# Exploring a minibinder interface, mutation by mutation

A lone tryptophan marks one end of the binding site on UPF0102 protein GMA10_02855 from Rothia koreensis. Its helix runs beside a strand bearing two phenylalanines, and a 65-residue minibinder is modelled against both elements.

Target sequence: MNSRAATGRWGEDLAVAVMHVRGWSILHRNWRPKTAAHGLRGELDIIARENNSYVACEVKTRSTVDFGHPLEAIDENKARRLCLLANAWAVEEGIPPSTMRIDAIAVIGEPNTFSFEHRIGVL

Starting binder: EKVKFKLKKYDKNGKLISESEFEISVKTLKEYLEAVRKMDGGDGEEVYKKYMEALLEFYRVIVKQ

Predicted starting complex, target first:
């Protein structure tokens, strides 16, 4: 689990770095619900705050742009899971789910030459 | 050595709403990413110093351009 895990971690670290520069506060990384009631599985890559909004952000890293742009790779099942996870986090933190949104970030290319693509409110 | 990158932002419908190009030294980006990783690990004072230096350089490239 060397190159793929390292590539994904690199992309997430880069996303956190960009968010810091943009003035966002990073609240959690790789967050999982404390209790997986109802069989909820998975994790949220990054949870951050931008002003008065809470953002759950999915990060994907690719070495090349393939067909099906990375930001279009969120299928219906994944989208449902991300929404359930975001709601679970909001409940645990005691904040209104209406203040949450889900963003997606794609990091495409190589560490010395890449594109950082951020889609706001994908869900 | 330099890292070249683009920051692109899209709205929920996939429309490009901003795009910027940047160039930063490999050393600076590497140090900033290491600081980000170490902040997660809780190595407080040492990480704070490296984080602040790298953040200021990254900020200059990204925001003050």

The binder's first strand pairs with the target's backbone from Asn112 to Ile120, while its helices cover the target helix around Ala17 and Val21. All structures and mutation effects here come from computational prediction, not measurement. Each variant is built on and compared with the incumbent, the best design so far.

## L7D + Y59F

Does L7D + Y59F make this a weaker binder?

Result: Yes, far weaker in the prediction. Binder Leu7 rests on target Phe116, while binder Tyr59 only grazes target Val21. The variant cannot be placed reliably. Burying aspartate's charge in an oily patch is a plausible cause, though neither mutation is isolated.

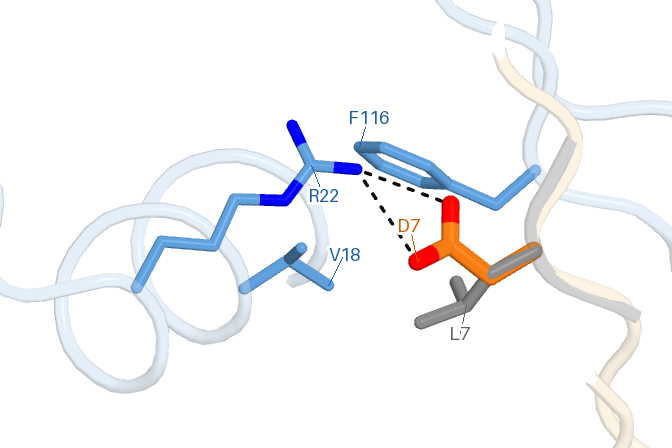
L7D near target Val18, Arg22 and Phe116, with the old side chain gray, the new orange and target residues blue. In every panel, a dashed line is a polar contact in that particular model; the discussion ignores those that don't recur across predictions.

## Y32M + D40E

Would Y32M + D40E be a stronger or a weaker candidate?

Result: Stronger, the prediction suggests, and it becomes the incumbent. Binder Met32 still touches target Ala17, but gives up tyrosine's hydrogen bond to that residue's backbone and its contact with target Val21. Binder Glu40 keeps the salt bridge to target Arg29, packs against it, and adds a bridge to target Arg9. Glutamate's extra reach may help, but either mutation could be responsible.

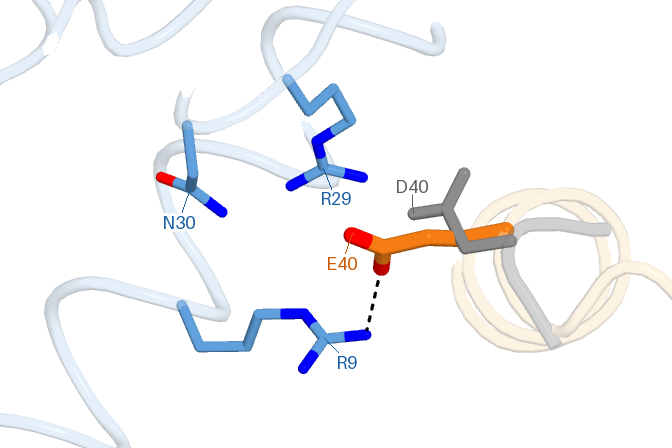
D40E beside target Arg9, Arg29 and Asn30.

## F5Y

Does F5Y render the binder less effective?

Result: Yes, predicted binding is far poorer. Either ring at binder position 5 meets target Phe114, but binder Met32 loses target Ala17. The contacts hardly explain so large a drop; perhaps tyrosine's hydroxyl is buried without a hydrogen-bond partner.

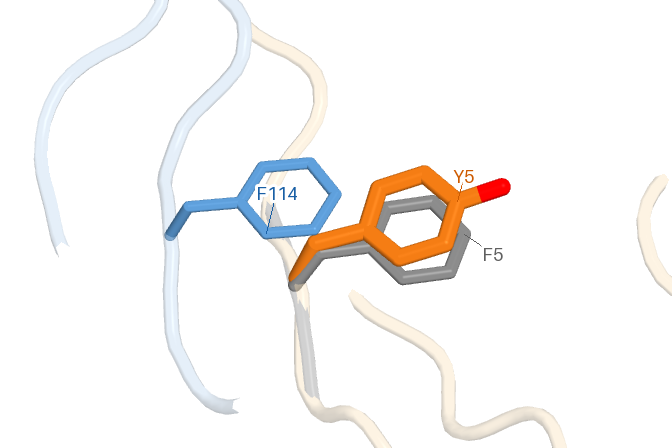
F5Y beside target Phe114.

## F58N

After F58N, does the binder attach better than before?

Result: No, it is predicted to attach far less well. Binder Phe58 spans target Ala17, Val18 and Val21, and with asparagine no dependable arrangement emerges. A small polar amide probably cannot cover this hydrophobic patch.

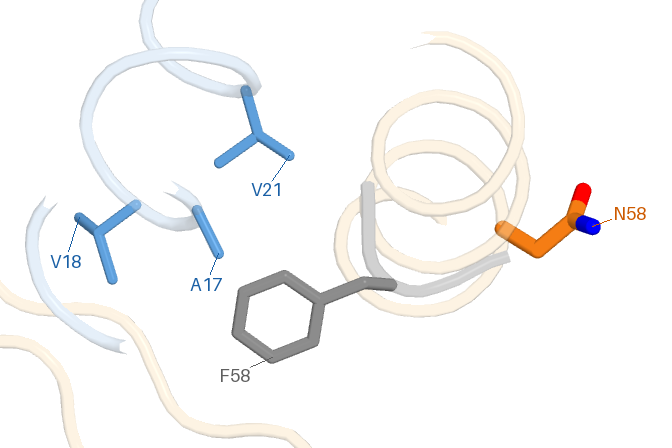
F58N overlaid on the incumbent's pose, with target Ala17, Val18 and Val21.

## E40T

We need a binder at least as good as the incumbent. Does E40T clear that bar?

Result: No, its predicted binding falls short. Binder Thr40 still touches target Arg29, but glutamate's salt bridges to target Arg9 and Arg29 disappear. Charge therefore seems to contribute more than contact alone.

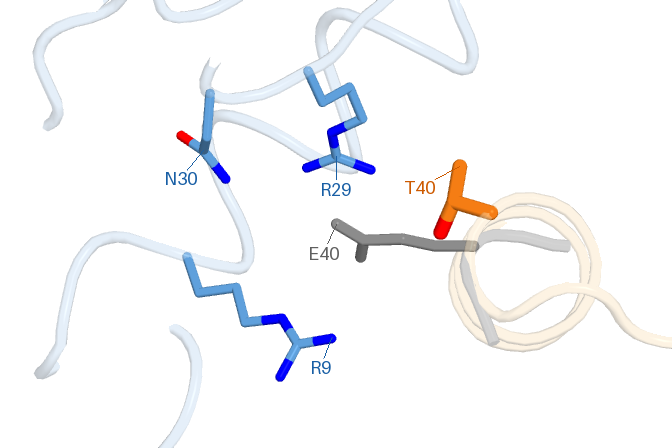
E40T beside target Arg9, Arg29 and Asn30.

## K9L + F58L

Is K9L + F58L a help, a hindrance, or neither?

Result: A hindrance to predicted binding. Binder Leu9 removes a positive charge near target Arg22 and touches target His118 as well as Ile120. Binder Leu58 keeps target Val21 but loses Ala17 and Val18. This pair alone cannot tell us where the cost lies.

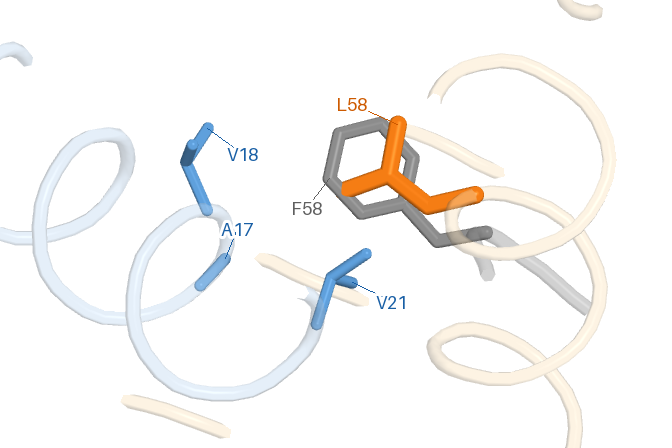
F58L beside target Ala17, Val18 and Val21.

## L56I

Does L56I weaken the binder?

Result: No, predicted binding is about unchanged, and the incumbent stays. Neither side chain at binder position 56 makes lasting contact with the target, which may explain the tolerance.

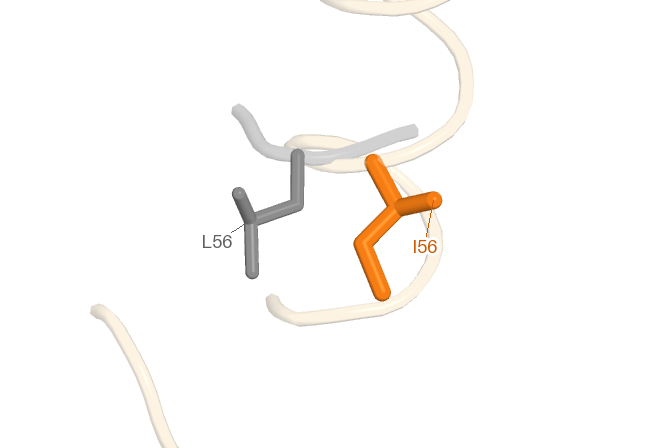
L56I, with no target residue close enough to draw.

## E1M + F5Y

Would E1M + F5Y make a stronger or a weaker candidate?

Result: Far weaker, as modelled. The variant finds no reliable placement. In the incumbent, binder Glu1 has no steady target partner, whereas binder Phe5 meets target Phe114. Since F5Y alone was very costly, it is the likelier cause.

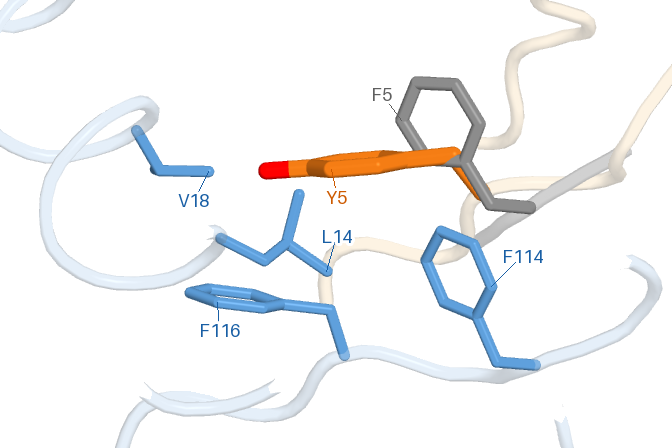
F5Y among target Leu14, Val18, Phe114 and Phe116.

## K4R + K9F

Does K4R + K9F leave the binder less effective?

Result: No, it is predicted to be about equally effective, and is not kept. Binder Arg4 preserves the backbone hydrogen bonds to target Asn112 and Phe114, which do not involve its side chain. Binder Phe9 trades target Ile120 for Arg22 and His118, while binder Arg37 loses its salt bridge to target Asp13. Gains and losses may cancel.

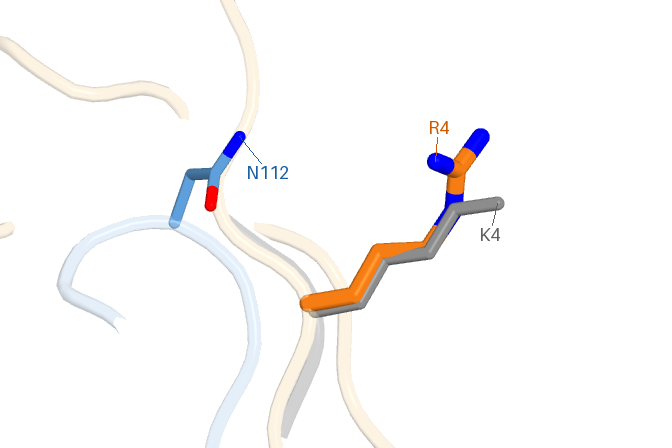
K4R beside target Asn112.

## K6F + M32G

Does the binder attach better after K6F + M32G?

Result: No, it is expected to attach less well. Binder Phe6 retains lysine's strand pairing and contact with target Ser115, but binder Gly32 has no side chain to reach target Ala17. Glycine also tends to loosen helices, making it the stronger suspect.

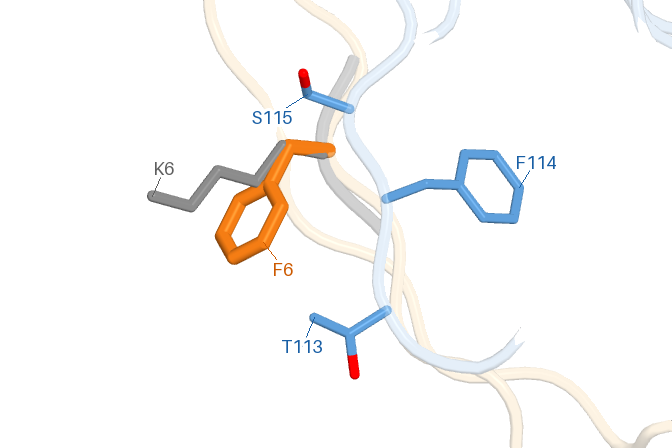
K6F beside target Thr113, Phe114 and Ser115.

## R37K + F58L

Does R37K + F58L at least match the incumbent?

Result: No, the prediction puts it far behind. Binder Lys37 touches target Asp13 without arginine's salt bridge, so preserving a charge need not preserve its interaction. Binder Leu58 again loses target Ala17 and Val18, and binder Leu33 leaves target Trp10. Losses on both binder helices may compound.

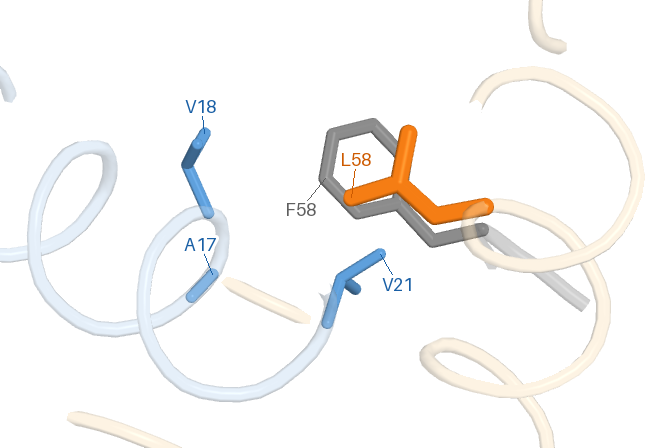
F58L near target Ala17, Val18 and Val21.

## Y59I

What is the verdict on Y59I: help, hindrance, or neither?

Result: Neither, really, for predicted binding, so binder Tyr59 stays. Both side chains lie against target Val21, suggesting that this contact needs no aromatic ring. A new contact between binder Tyr10 and target Pro70 brings no evident gain.

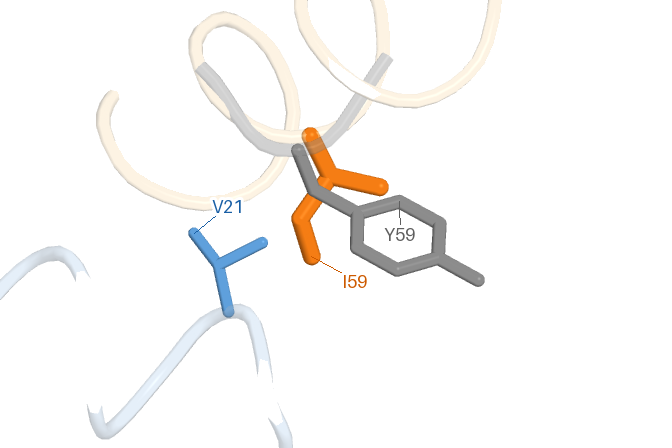
Y59I beside target Val21.

## K8N + R37M

Does K8N + R37M make a weaker binder?

Result: Yes, weaker as computed. Binder Asn8 replaces a salt bridge to target Glu117 with a hydrogen bond, and binder Met37 loses the bridge to target Asp13. The binder shifts, gaining contacts at target His20 and Val21 while shedding others at Trp10, Ala17 and Phe114. The charge pairs may help hold it in position.

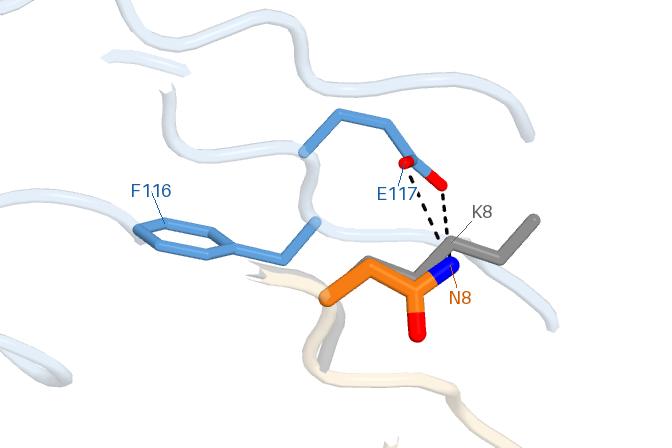
K8N beside target Phe116 and Glu117.

## L7M

Would L7M be a stronger or a weaker candidate?

Result: Stronger, by prediction, and it becomes the incumbent, with Y32M + D40E carried along. Binder Met7 keeps leucine's contact with target Phe116 and also reaches target Val18. Its longer, flexible, nonpolar chain appears to fill space between the target's strand and helix, consistent with the poor showing of the aspartate-containing variant.

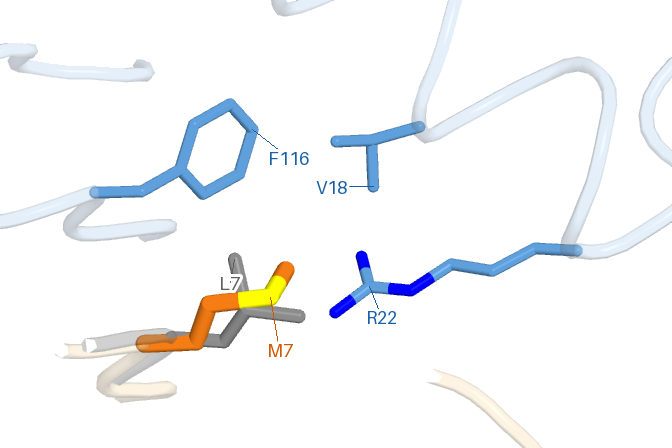
L7M near target Val18, Arg22 and Phe116.

## K9Q + Y59T

Does K9Q + Y59T render the binder less effective?

Result: Yes, less effective as modelled. Binder Gln9 keeps target Ile120, but the small binder Thr59 only brushes target Val21, which binder Val63 also loses. Contacts around target His20 rearrange. Thinner coverage of that valine may matter, as may the lost lysine.

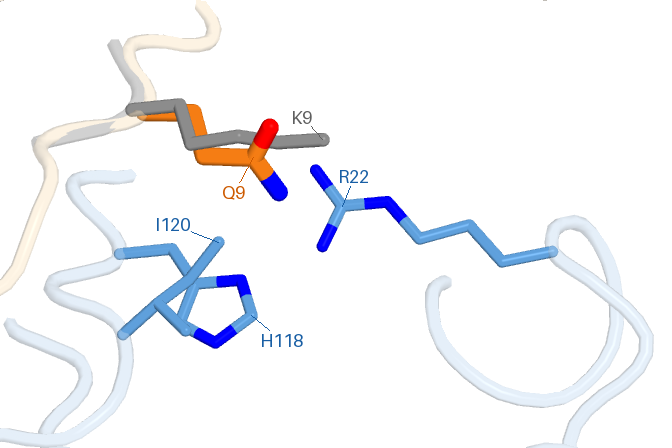
K9Q near target Arg22, His118 and Ile120.

## L56I + Y59L

After L56I + Y59L, does the binder attach better?

Result: No, predicted attachment is poorer. Binder Ile56 remains without a target partner, and binder Leu59 scarcely reaches target Val21. Binder Met39, Phe58 and Val63 lose target His20, Ala17 and Val21, respectively. L56I was neutral on the previous incumbent, so suspicion falls on Y59L. Since isoleucine was tolerated at position 59, shape may count alongside hydrophobicity.

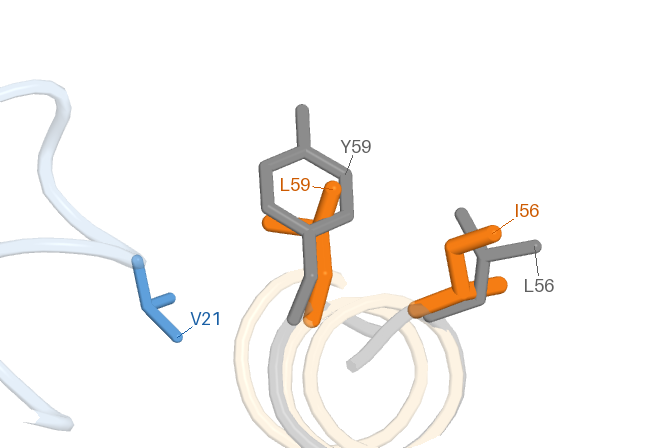
Y59L and L56I, with target Val21.

## K9L

Does K9L clear the bar set by the incumbent?

Result: No, its computed binding falls short. Binder Leu9 keeps target Ile120, adds target His118 and removes the like charge near target Arg22. Those changes look favorable, so the contacts do not explain the outcome.

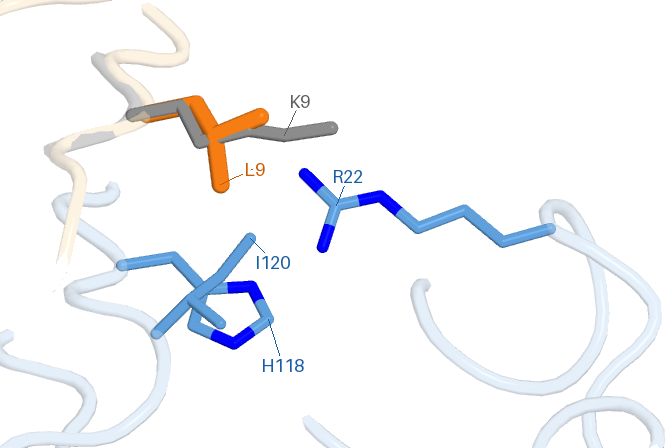
K9L near target Arg22, His118 and Ile120.

## F58L

Does F58L alone help, hinder, or do neither?

Result: It hinders predicted binding. Binder Leu58 holds target Val21 but loses Ala17 and Val18, and binder Val63 slips off target Val21. With the mutation now isolated, we can infer that the ring's breadth matters as well as its oiliness.

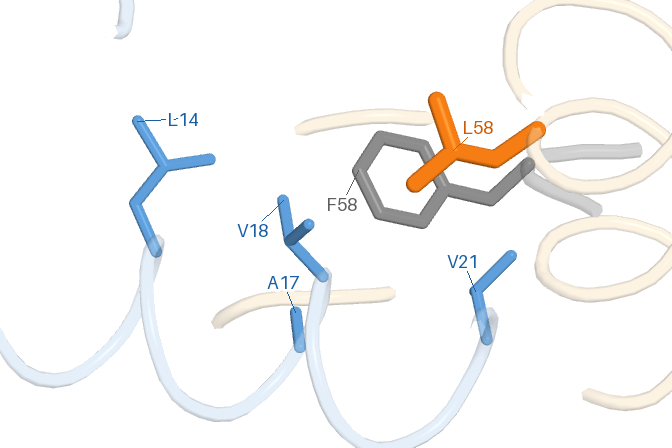
F58L among target Leu14, Ala17, Val18 and Val21.

## K9L + F58L, with Met7 in the binder

Does K9L + F58L weaken the present incumbent?

Result: Yes, predicted binding is weaker, as it is for each mutation alone. Binder Leu9 again adds target His118, while binder Leu58 reaches only target Val21. Binder Met7 evidently does not make the pair harmless.

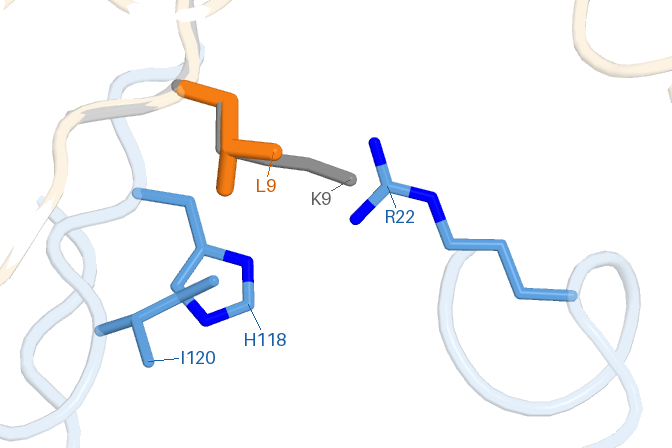
K9L beside target Arg22, His118 and Ile120.

## The overall best design

The best design carries L7M + Y32M + D40E. Its interface is confidently modelled, and it is predicted to bind far better than the start.

Final binder: EKVKFKMKKYDKNGKLISESEFEISVKTLKEMLEAVRKMEGGDGEEVYKKYMEALLEFYRVIVKQ

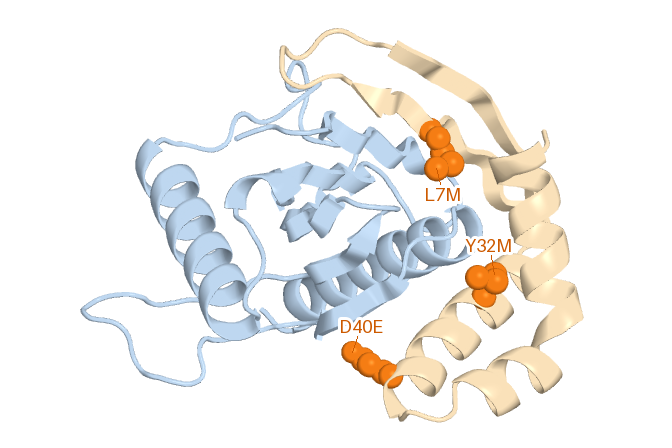
The final complex, with the target pale blue, the binder pale orange and the side chains from L7M + Y32M + D40E as orange spheres.

## What this target wants from a binder

The predictions favor a binder strand whose positions 4, 6, 8, 10 and 12 pair with the target's backbone. Between them, binder Phe5 meets target Phe114, and flexible binder Met7 links target Phe116 and Val18.

On the target helix, they favor broad hydrophobic coverage: binder Phe58 across target Ala17, Val18 and Val21, binder Met32 on target Ala17, and tyrosine or isoleucine at binder position 59 against target Val21.

Around this core, they favor complementary charges, with binder Arg37 facing target Asp13 and binder Glu40 facing target Arg29. The bridge to target Arg9 is absent from the final model.

In the binder, the predictions argue against tyrosine at 5, leucine at 9, threonine at 40, and leucine or asparagine at 58. Aspartate at 7, glycine at 32, replacements for Arg37, and leucine or threonine at 59 also look risky, although each appears only alongside another mutation.